# Nanobody substitutions against a PRC-barrel domain-containing protein

Target, a PRC-barrel domain-containing protein: MIQMPPSGFGREILNRPILDGAGDTLGYLSDFIFDPRSGKVVSLLVLISEELDPALLPWPVKKGLLEVPVEEVAEISNAIRLHQ

Starting nanobody, numbered sequentially along its chain: QVQLVESGGGLVQPGGSLRLSCAASGSTSGISYRGWYRQAPGKQRELVAHIFGGGSTNYADSVKGRFTISRDNAKNTVYLQMNSLKPEDTAVYYCNERTIRRSDGGRKTLDITDSWGQGTQVTVSS

Here is the predicted structure of the unmutated complex.
Amino acid sequence: MIQMPPSGFGREILNRPILDGAGDTLGYLSDFIFDPRSGKVVSLLVLISEELDPALLPWPVKKGLLEVPVEEVAEISNAIRLHQ
Amino acid sequence: QVQLVESGGGLVQPGGSLRLSCAASGSTSGISYRGWYRQAPGKQRELVAHIFGGGSTNYADSVKGRFTISRDNAKNTVYLQMNSLKPEDTAVYYCNERTIRRSDGGRKTLDITDSWGQGTQVTVSS
């Protein structure tokens, strides 16, 4: 069961670092995808750090934006931390 | 290091069902996901399904609607429920856990570690 996040302006979370389960930075939140029928966020769009090869990551990549399913978010604070 | 123990394979008639289990011991860090690949004689090993730490899943088109991957976190075990089995599902099924972690230095900055089970045979034959 996903914890309900506190409310806030959507643009306030843009550019937050995205951390993997080990706490290392993968990139920065660039945008998100939502289902317009339900209004729910489906995925995060992550601008992958330049030094990383996005083709090695397990989620679809389109022109440097990694599409991470929202289910993989463990915590949102100063950073967005993914599940291990 | 993660060690994987598979079970649940066997012989089944077309239209039948099997449930595969993959229990893991050890721990991971970084991005980890577990899933199933299969390899039929004379063919390349192919992805069947993955499940990620947060519960999101990915399926090969050939199994969508028939196979369901799930996870029991308390037992650190991943299951593949295979329904409506067809002869083309015949293969050795391998459990895999892949961990992807940042490393420092070099041209590539992501390290990939794969752990594989020994495989379990699934045979669908009338």

All structures and binding outcomes here were computed, with no experimental measurement behind them.

## The loops facing target G21, E51 and E72

G30N/G54N/S56W/T109K was predicted to weaken binding greatly. Originally, binder G30 hydrogen-bonded to the backbone of target G21, G54 and S56 to target E72, and T109 to the backbone of target E51. The mutant could not be placed reliably. Tryptophan may have crowded the site around E72, but no substitution could be singled out.

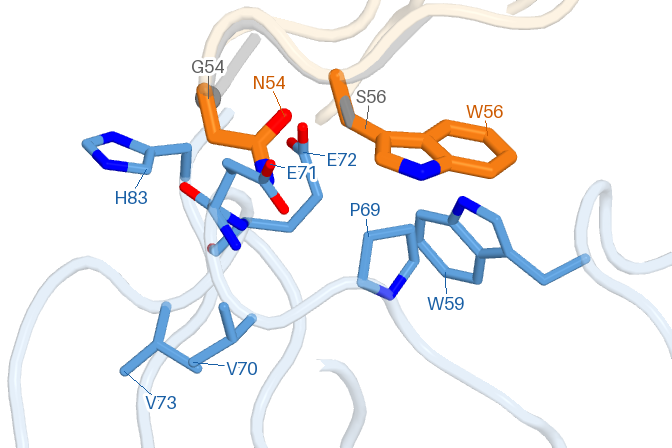
S56W and G54N laid onto the earlier pose near target W59, P69, E71 and E72, with old side chains gray, new ones orange and target residues blue. Throughout, dashed lines are the polar contacts of just the one model drawn; the text follows the consensus of the predictions, so the two can differ.

S29P/I112V left computed binding essentially unchanged. In CDR1, proline rested against target A22, which serine had only grazed, while the shorter valine in CDR3 slipped away from target L56. The gain and loss may have offset each other, and the starting design remained the baseline.

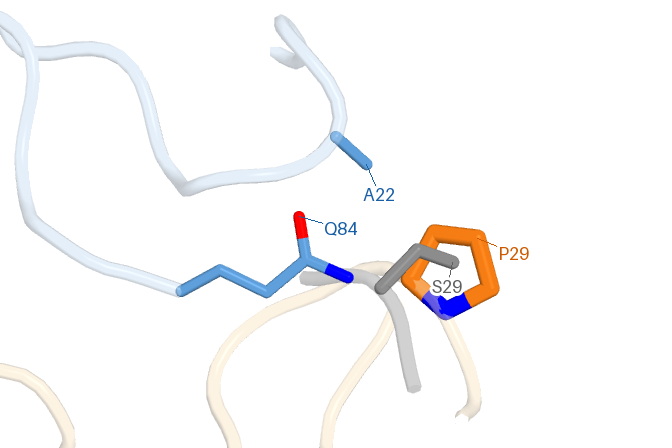
S29P beside target A22 and Q84.

With T28S/I31W/F52R/G53Y, computed binding went down sharply. Binder W31 covered more of the target than isoleucine had, adding L57, P58 and Q84. R52 formed a salt bridge with target E72, Y53 lay against target H83 and Q84, and S28 lost a faint contact with Q84. However, the pose shifted, and the backbone hydrogen bonds from binder G30 to target G21 and from binder positions 53–55 to E72 disappeared. The added bulk probably displaced these closely fitted loops.

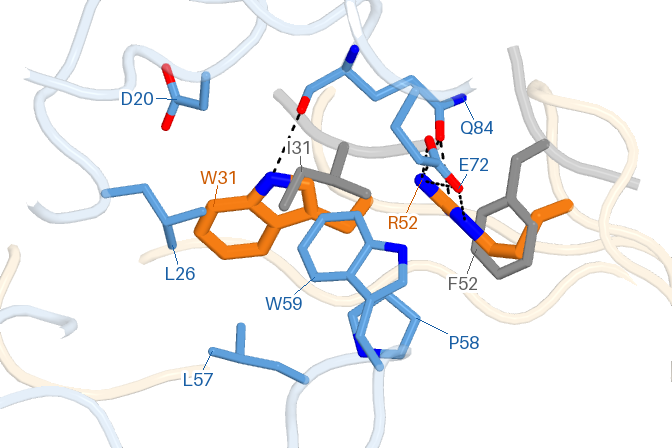
I31W and F52R among target D20, L26, P58, W59, E72 and Q84.

S32I/T109N made no appreciable difference to predicted binding. Binder I32 sat more firmly against target Q84 than serine had, whereas N109 gave up threonine's hydrogen bond to the target E51 backbone. That bond appeared dispensable, or was compensated for. Neither substitution was kept.

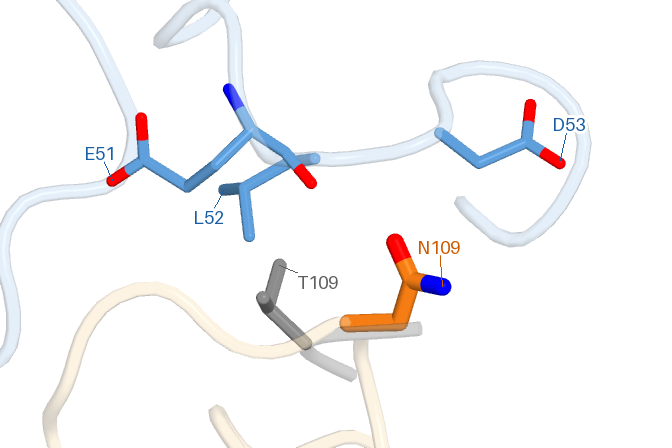
T109N near target E51, L52 and D53.

G30Y/F52P/G55E/R102E was computed to be highly unfavorable. Binder G30 and G55 had made backbone hydrogen bonds to target G21 and E72, F52 had covered target P58 and W59, and R102 had paired with target E51. No trustworthy pose emerged. Placing glutamates beside the target's acidic E72, D24 and E51 plausibly caused repulsion, although tyrosine and proline could also have distorted the loops.

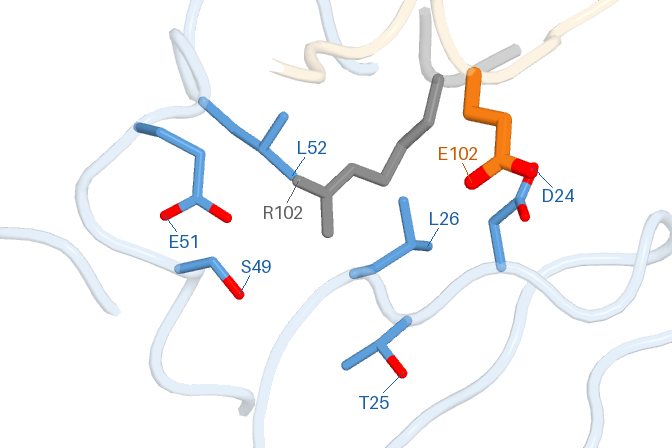
R102E laid onto the earlier pose near target D24, T25 and E51.

## The hydrophobic stretch from target L52 to W59

Computed binding fell steeply for G30M/F52L/T109F/L110W. Binder L52 preserved phenylalanine's contacts, but M30 lost the backbone bond to target G21 and F109 left target E51. W110 turned toward target T25, L26 and E51, abandoning the target's L56 and L57, which leucine had covered. Binder R102 also lost contact with target L52, suggesting that the larger side chains disturbed CDR3.

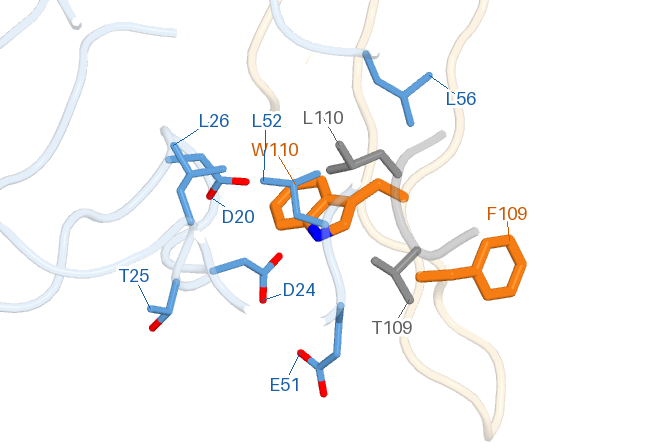
L110W and T109F near target T25, L26, E51, L52 and L56.

F52A/L110V/I112V was predicted to strengthen binding, and became the baseline. All three side chains shrank: A52 retained only target W59, V110 lay against target E51 and L52, and V112 held target L56. Although the bond to target G21 was lost, binder H50 now reached target P58, and binder Y33 met target L57 and hydrogen-bonded to the L56 backbone. Removing bulk may have let these neighbors settle closer.

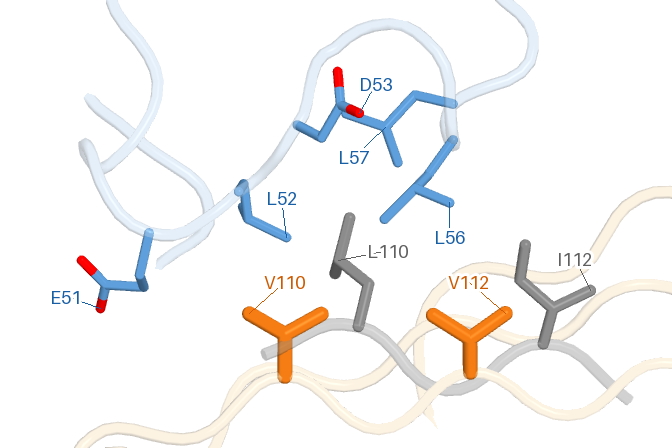
L110V and I112V beside target E51, L52, L56 and L57.

## CDR1 and CDR3 around target A22, D24 and Q84

For T28S/I100M/R101N, computed binding dropped far below the new baseline. Binder T28 had made a backbone hydrogen bond to target Q84, and R101 a salt bridge with target D24; neither replacement stayed in contact. M100 kept target L57 but lost L56. Binder I31 also left target W59, and Y33 lost its hydrogen bond, so the damage seemed to extend across both loops.

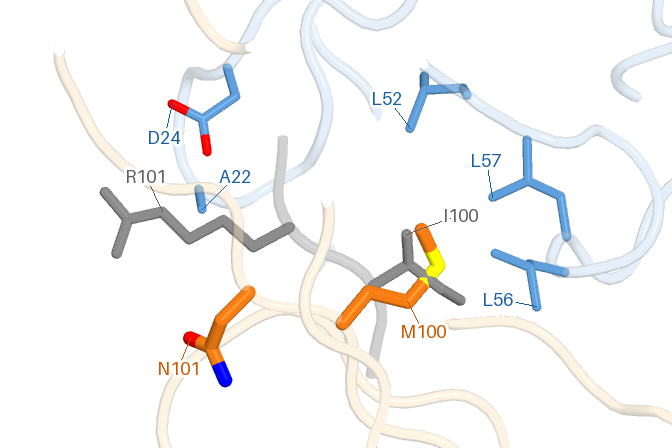
I100M and R101N near target A22, D24, L56 and L57.

T28S/I31N/I100W/R102K was predicted to weaken binding. Binder N31 exchanged isoleucine's hydrophobic contacts with target L57 and W59 for hydrogen bonds to target D20, G21 and A22, while W100 spread onto that hydrophobic surface. S28 again lost target Q84. K102 kept the bond to the target T25 backbone but not arginine's links to target S49 and E51, suggesting that positive charge alone could not replace the guanidinium group.

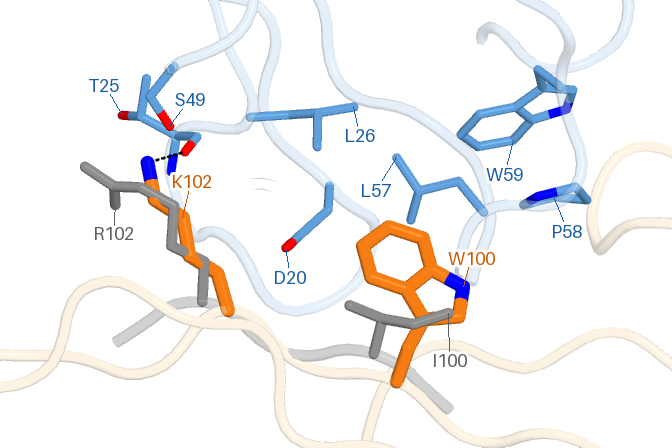
R102K and I100W among target D20, T25, L26, S49, L57 and W59.

Computed binding went up with T28I/S29P, and both substitutions were carried forward. Binder I28 kept the backbone bond to target Q84, and P29 turned a glancing contact with target A22 into a steady one. Binder G30 regained its bond to target G21, and S32 gained one to Q84. Proline may have steadied CDR1, but it had brought no net gain alongside I112V, so its benefit may have depended on I28 or the changed background.

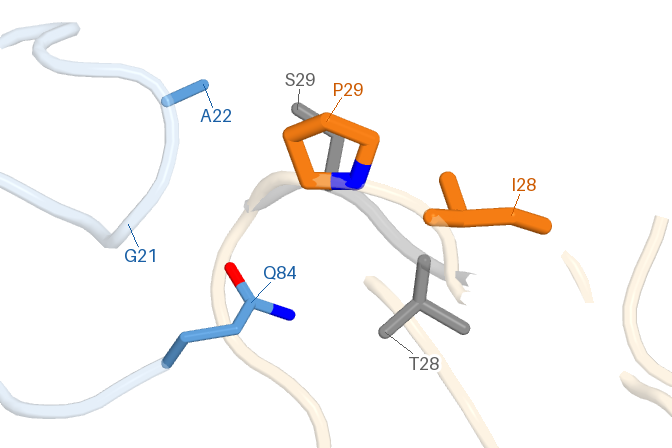
S29P and T28I beside target G21, A22 and Q84.

I100V/D104P/V110Y/T113Y was computed to be favorable and became the next baseline. V100 still touched target L56 and L57, Y110 still lay against target E51 and L52, and position 113 stayed clear of the target. Proline removed binder D104's negative charge from beside target D24, plausibly relieving repulsion. Binder I31 gained target P58 and R102 moved against D24, although R101's salt bridge and R102's bond to target T25 were lost. No substitution's contribution was isolated.

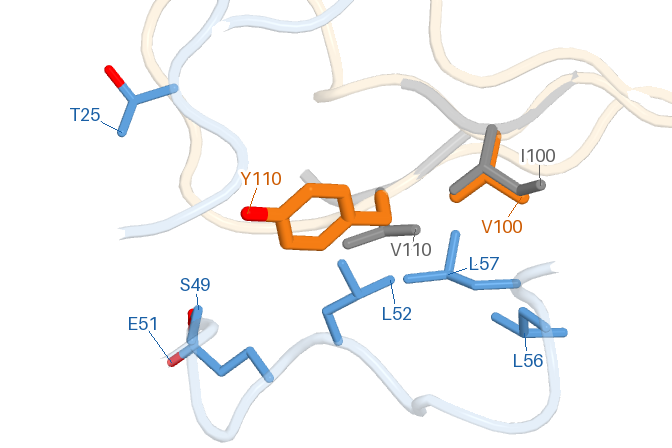
I100V and V110Y near target E51, L52, L56 and L57.

I28S/G53S/V100P was predicted to weaken binding severely. Binder S53 engaged target H83 and Q84 more closely than glycine had, but S28 let go of Q84, and P100 kept target L56 without L57. Binder P29 lost target A22, and G30 lost its bonds to target G21 and Q84. The new CDR2 contacts apparently could not make up for a loosened CDR1.

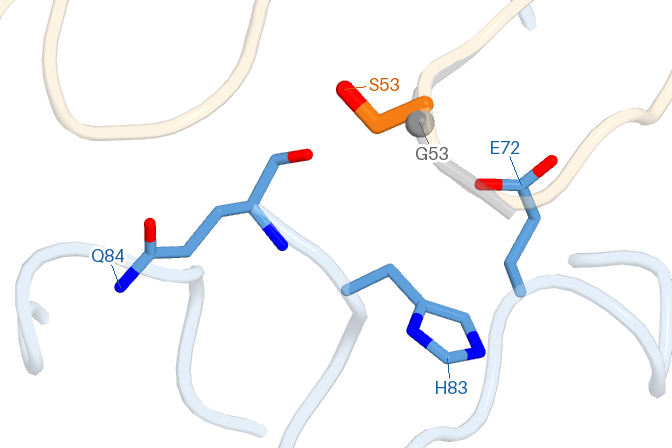
G53S beside target E72, H83 and Q84.

## The rim of target L56 and P58

Computed binding went down substantially with P29L/A52N/V100I/R102L. Binder L29 kept target A22 and added Q84, I100 matched valine's contacts, and N52 moved from target W59 to P58. L102 kept target D24 and added L26 and L52, while binder Y110 shifted from target E51 to L56. These contacts did not readily explain the decline, though losing a positive charge beside D24 may have contributed.

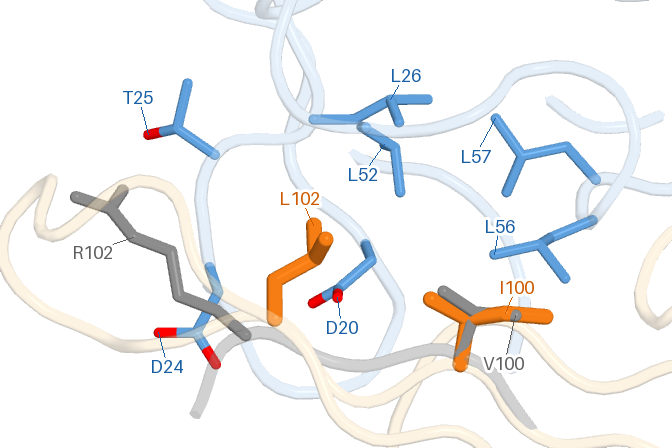
R102L and V100I among target D24, L26, L52, L56 and L57.

P29A/Y33F/G54N proved unfavorable in the predictions. A29 still touched target A22. F33 retained target L57 and P58 but, lacking tyrosine's hydroxyl, could not bond to the target L56 backbone. N54 kept target E72 and added a bond to the E71 backbone, while binder G55 lost its bond to E72 and S32 its bond to target Q84. The missing hydroxyl was a plausible, unproven cause.

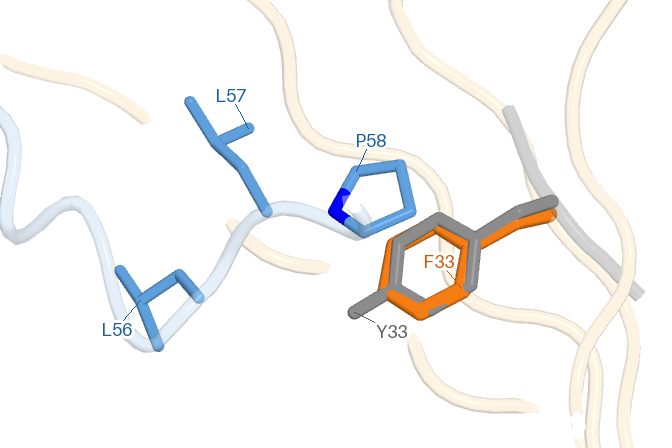
Y33F beside target L56, L57 and P58.

R98W/K108Y lowered computed binding. Binder R98 had only brushed target A55 and L56, and tryptophan made no lasting contact; position 108 stayed at the fringe of target E51. The contacts offered little explanation, but removing two positive charges may have reduced attraction to this acidic target.

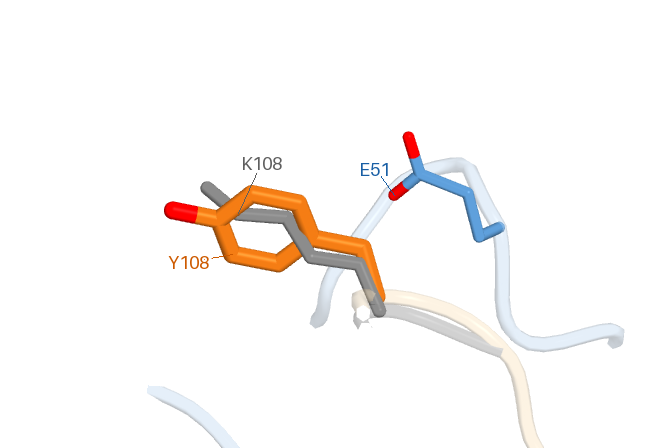
K108Y near target E51.

S32T/G55D/V100Y/Y110K was also predicted to weaken binding. T32 and D55 preserved their hydrogen bonds to target Q84 and E72, though aspartate put a like charge near the latter. Y100 extended valine's contacts to target L52 and D53, whereas K110 left the target E51 and L52 surface that tyrosine had covered. Binder R102 traded target D24 for a salt bridge with E51. Lost packing and added repulsion may have outweighed the gains.

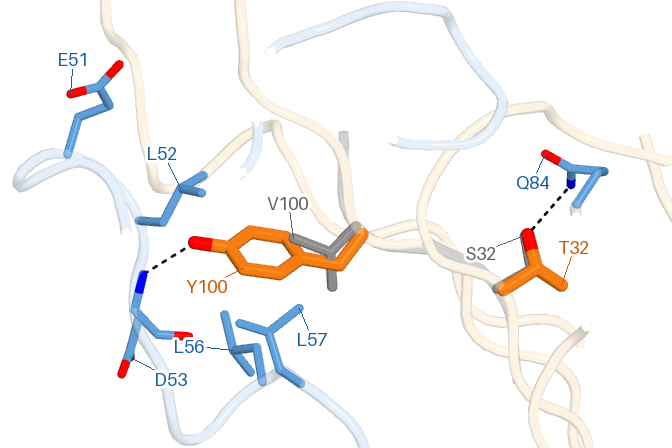
V100Y and S32T with target L52, D53, L56, L57 and Q84.

## What the predictions favor against this target

The best design carried T28I/S29P/F52A/I100V/D104P/L110Y/I112V/T113Y. Its computed binding was far stronger than the starting design's, and its interface was predicted with confidence.

Final sequence: QVQLVESGGGLVQPGGSLRLSCAASGSIPGISYRGWYRQAPGKQRELVAHIAGGGSTNYADSVKGRFTISRDNAKNTVYLQMNSLKPEDTAVYYCNERTVRRSPGGRKTYDVYDSWGQGTQVTVSS

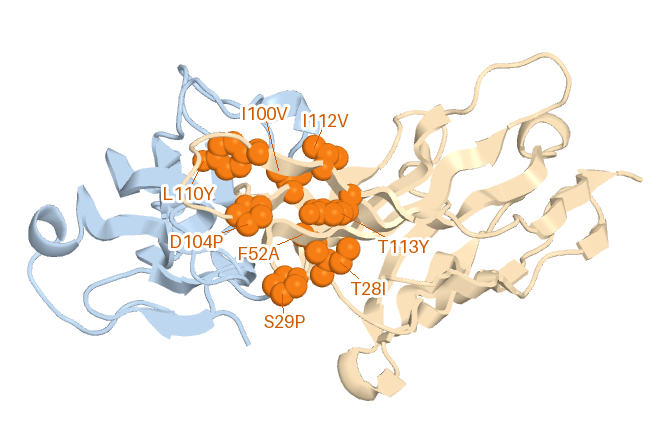
The final complex, with the target pale blue, the binder pale orange and side chains that differ from the start as orange spheres.

The predictions favored compact hydrophobic side chains over target L56–W59: binder I31, A52, V100 and V112, supported by H50 and by Y33 with its hydroxyl bond. Binder position 110 accommodated valine or tyrosine against target E51 and L52.

Backbone hydrogen bonds anchored the surrounding loops. In CDR1, the favored arrangement was I28, P29, G30 and S32 against target G21, A22 and Q84. In CDR2, it was the small residues G53, G54, G55 and S56 around target E72. Near target D24 and E51, the predictions favored retaining binder R102 and the other basic CDR3 residues, with an uncharged residue at 104.

Because substitutions always came in groups, the warnings are tentative. The predictions argued against serine at binder position 28, replacing the glycines at 30 and 53–55, acidic side chains facing the target's carboxylates, and bulky residues that gain contacts while displacing the backbone bonds.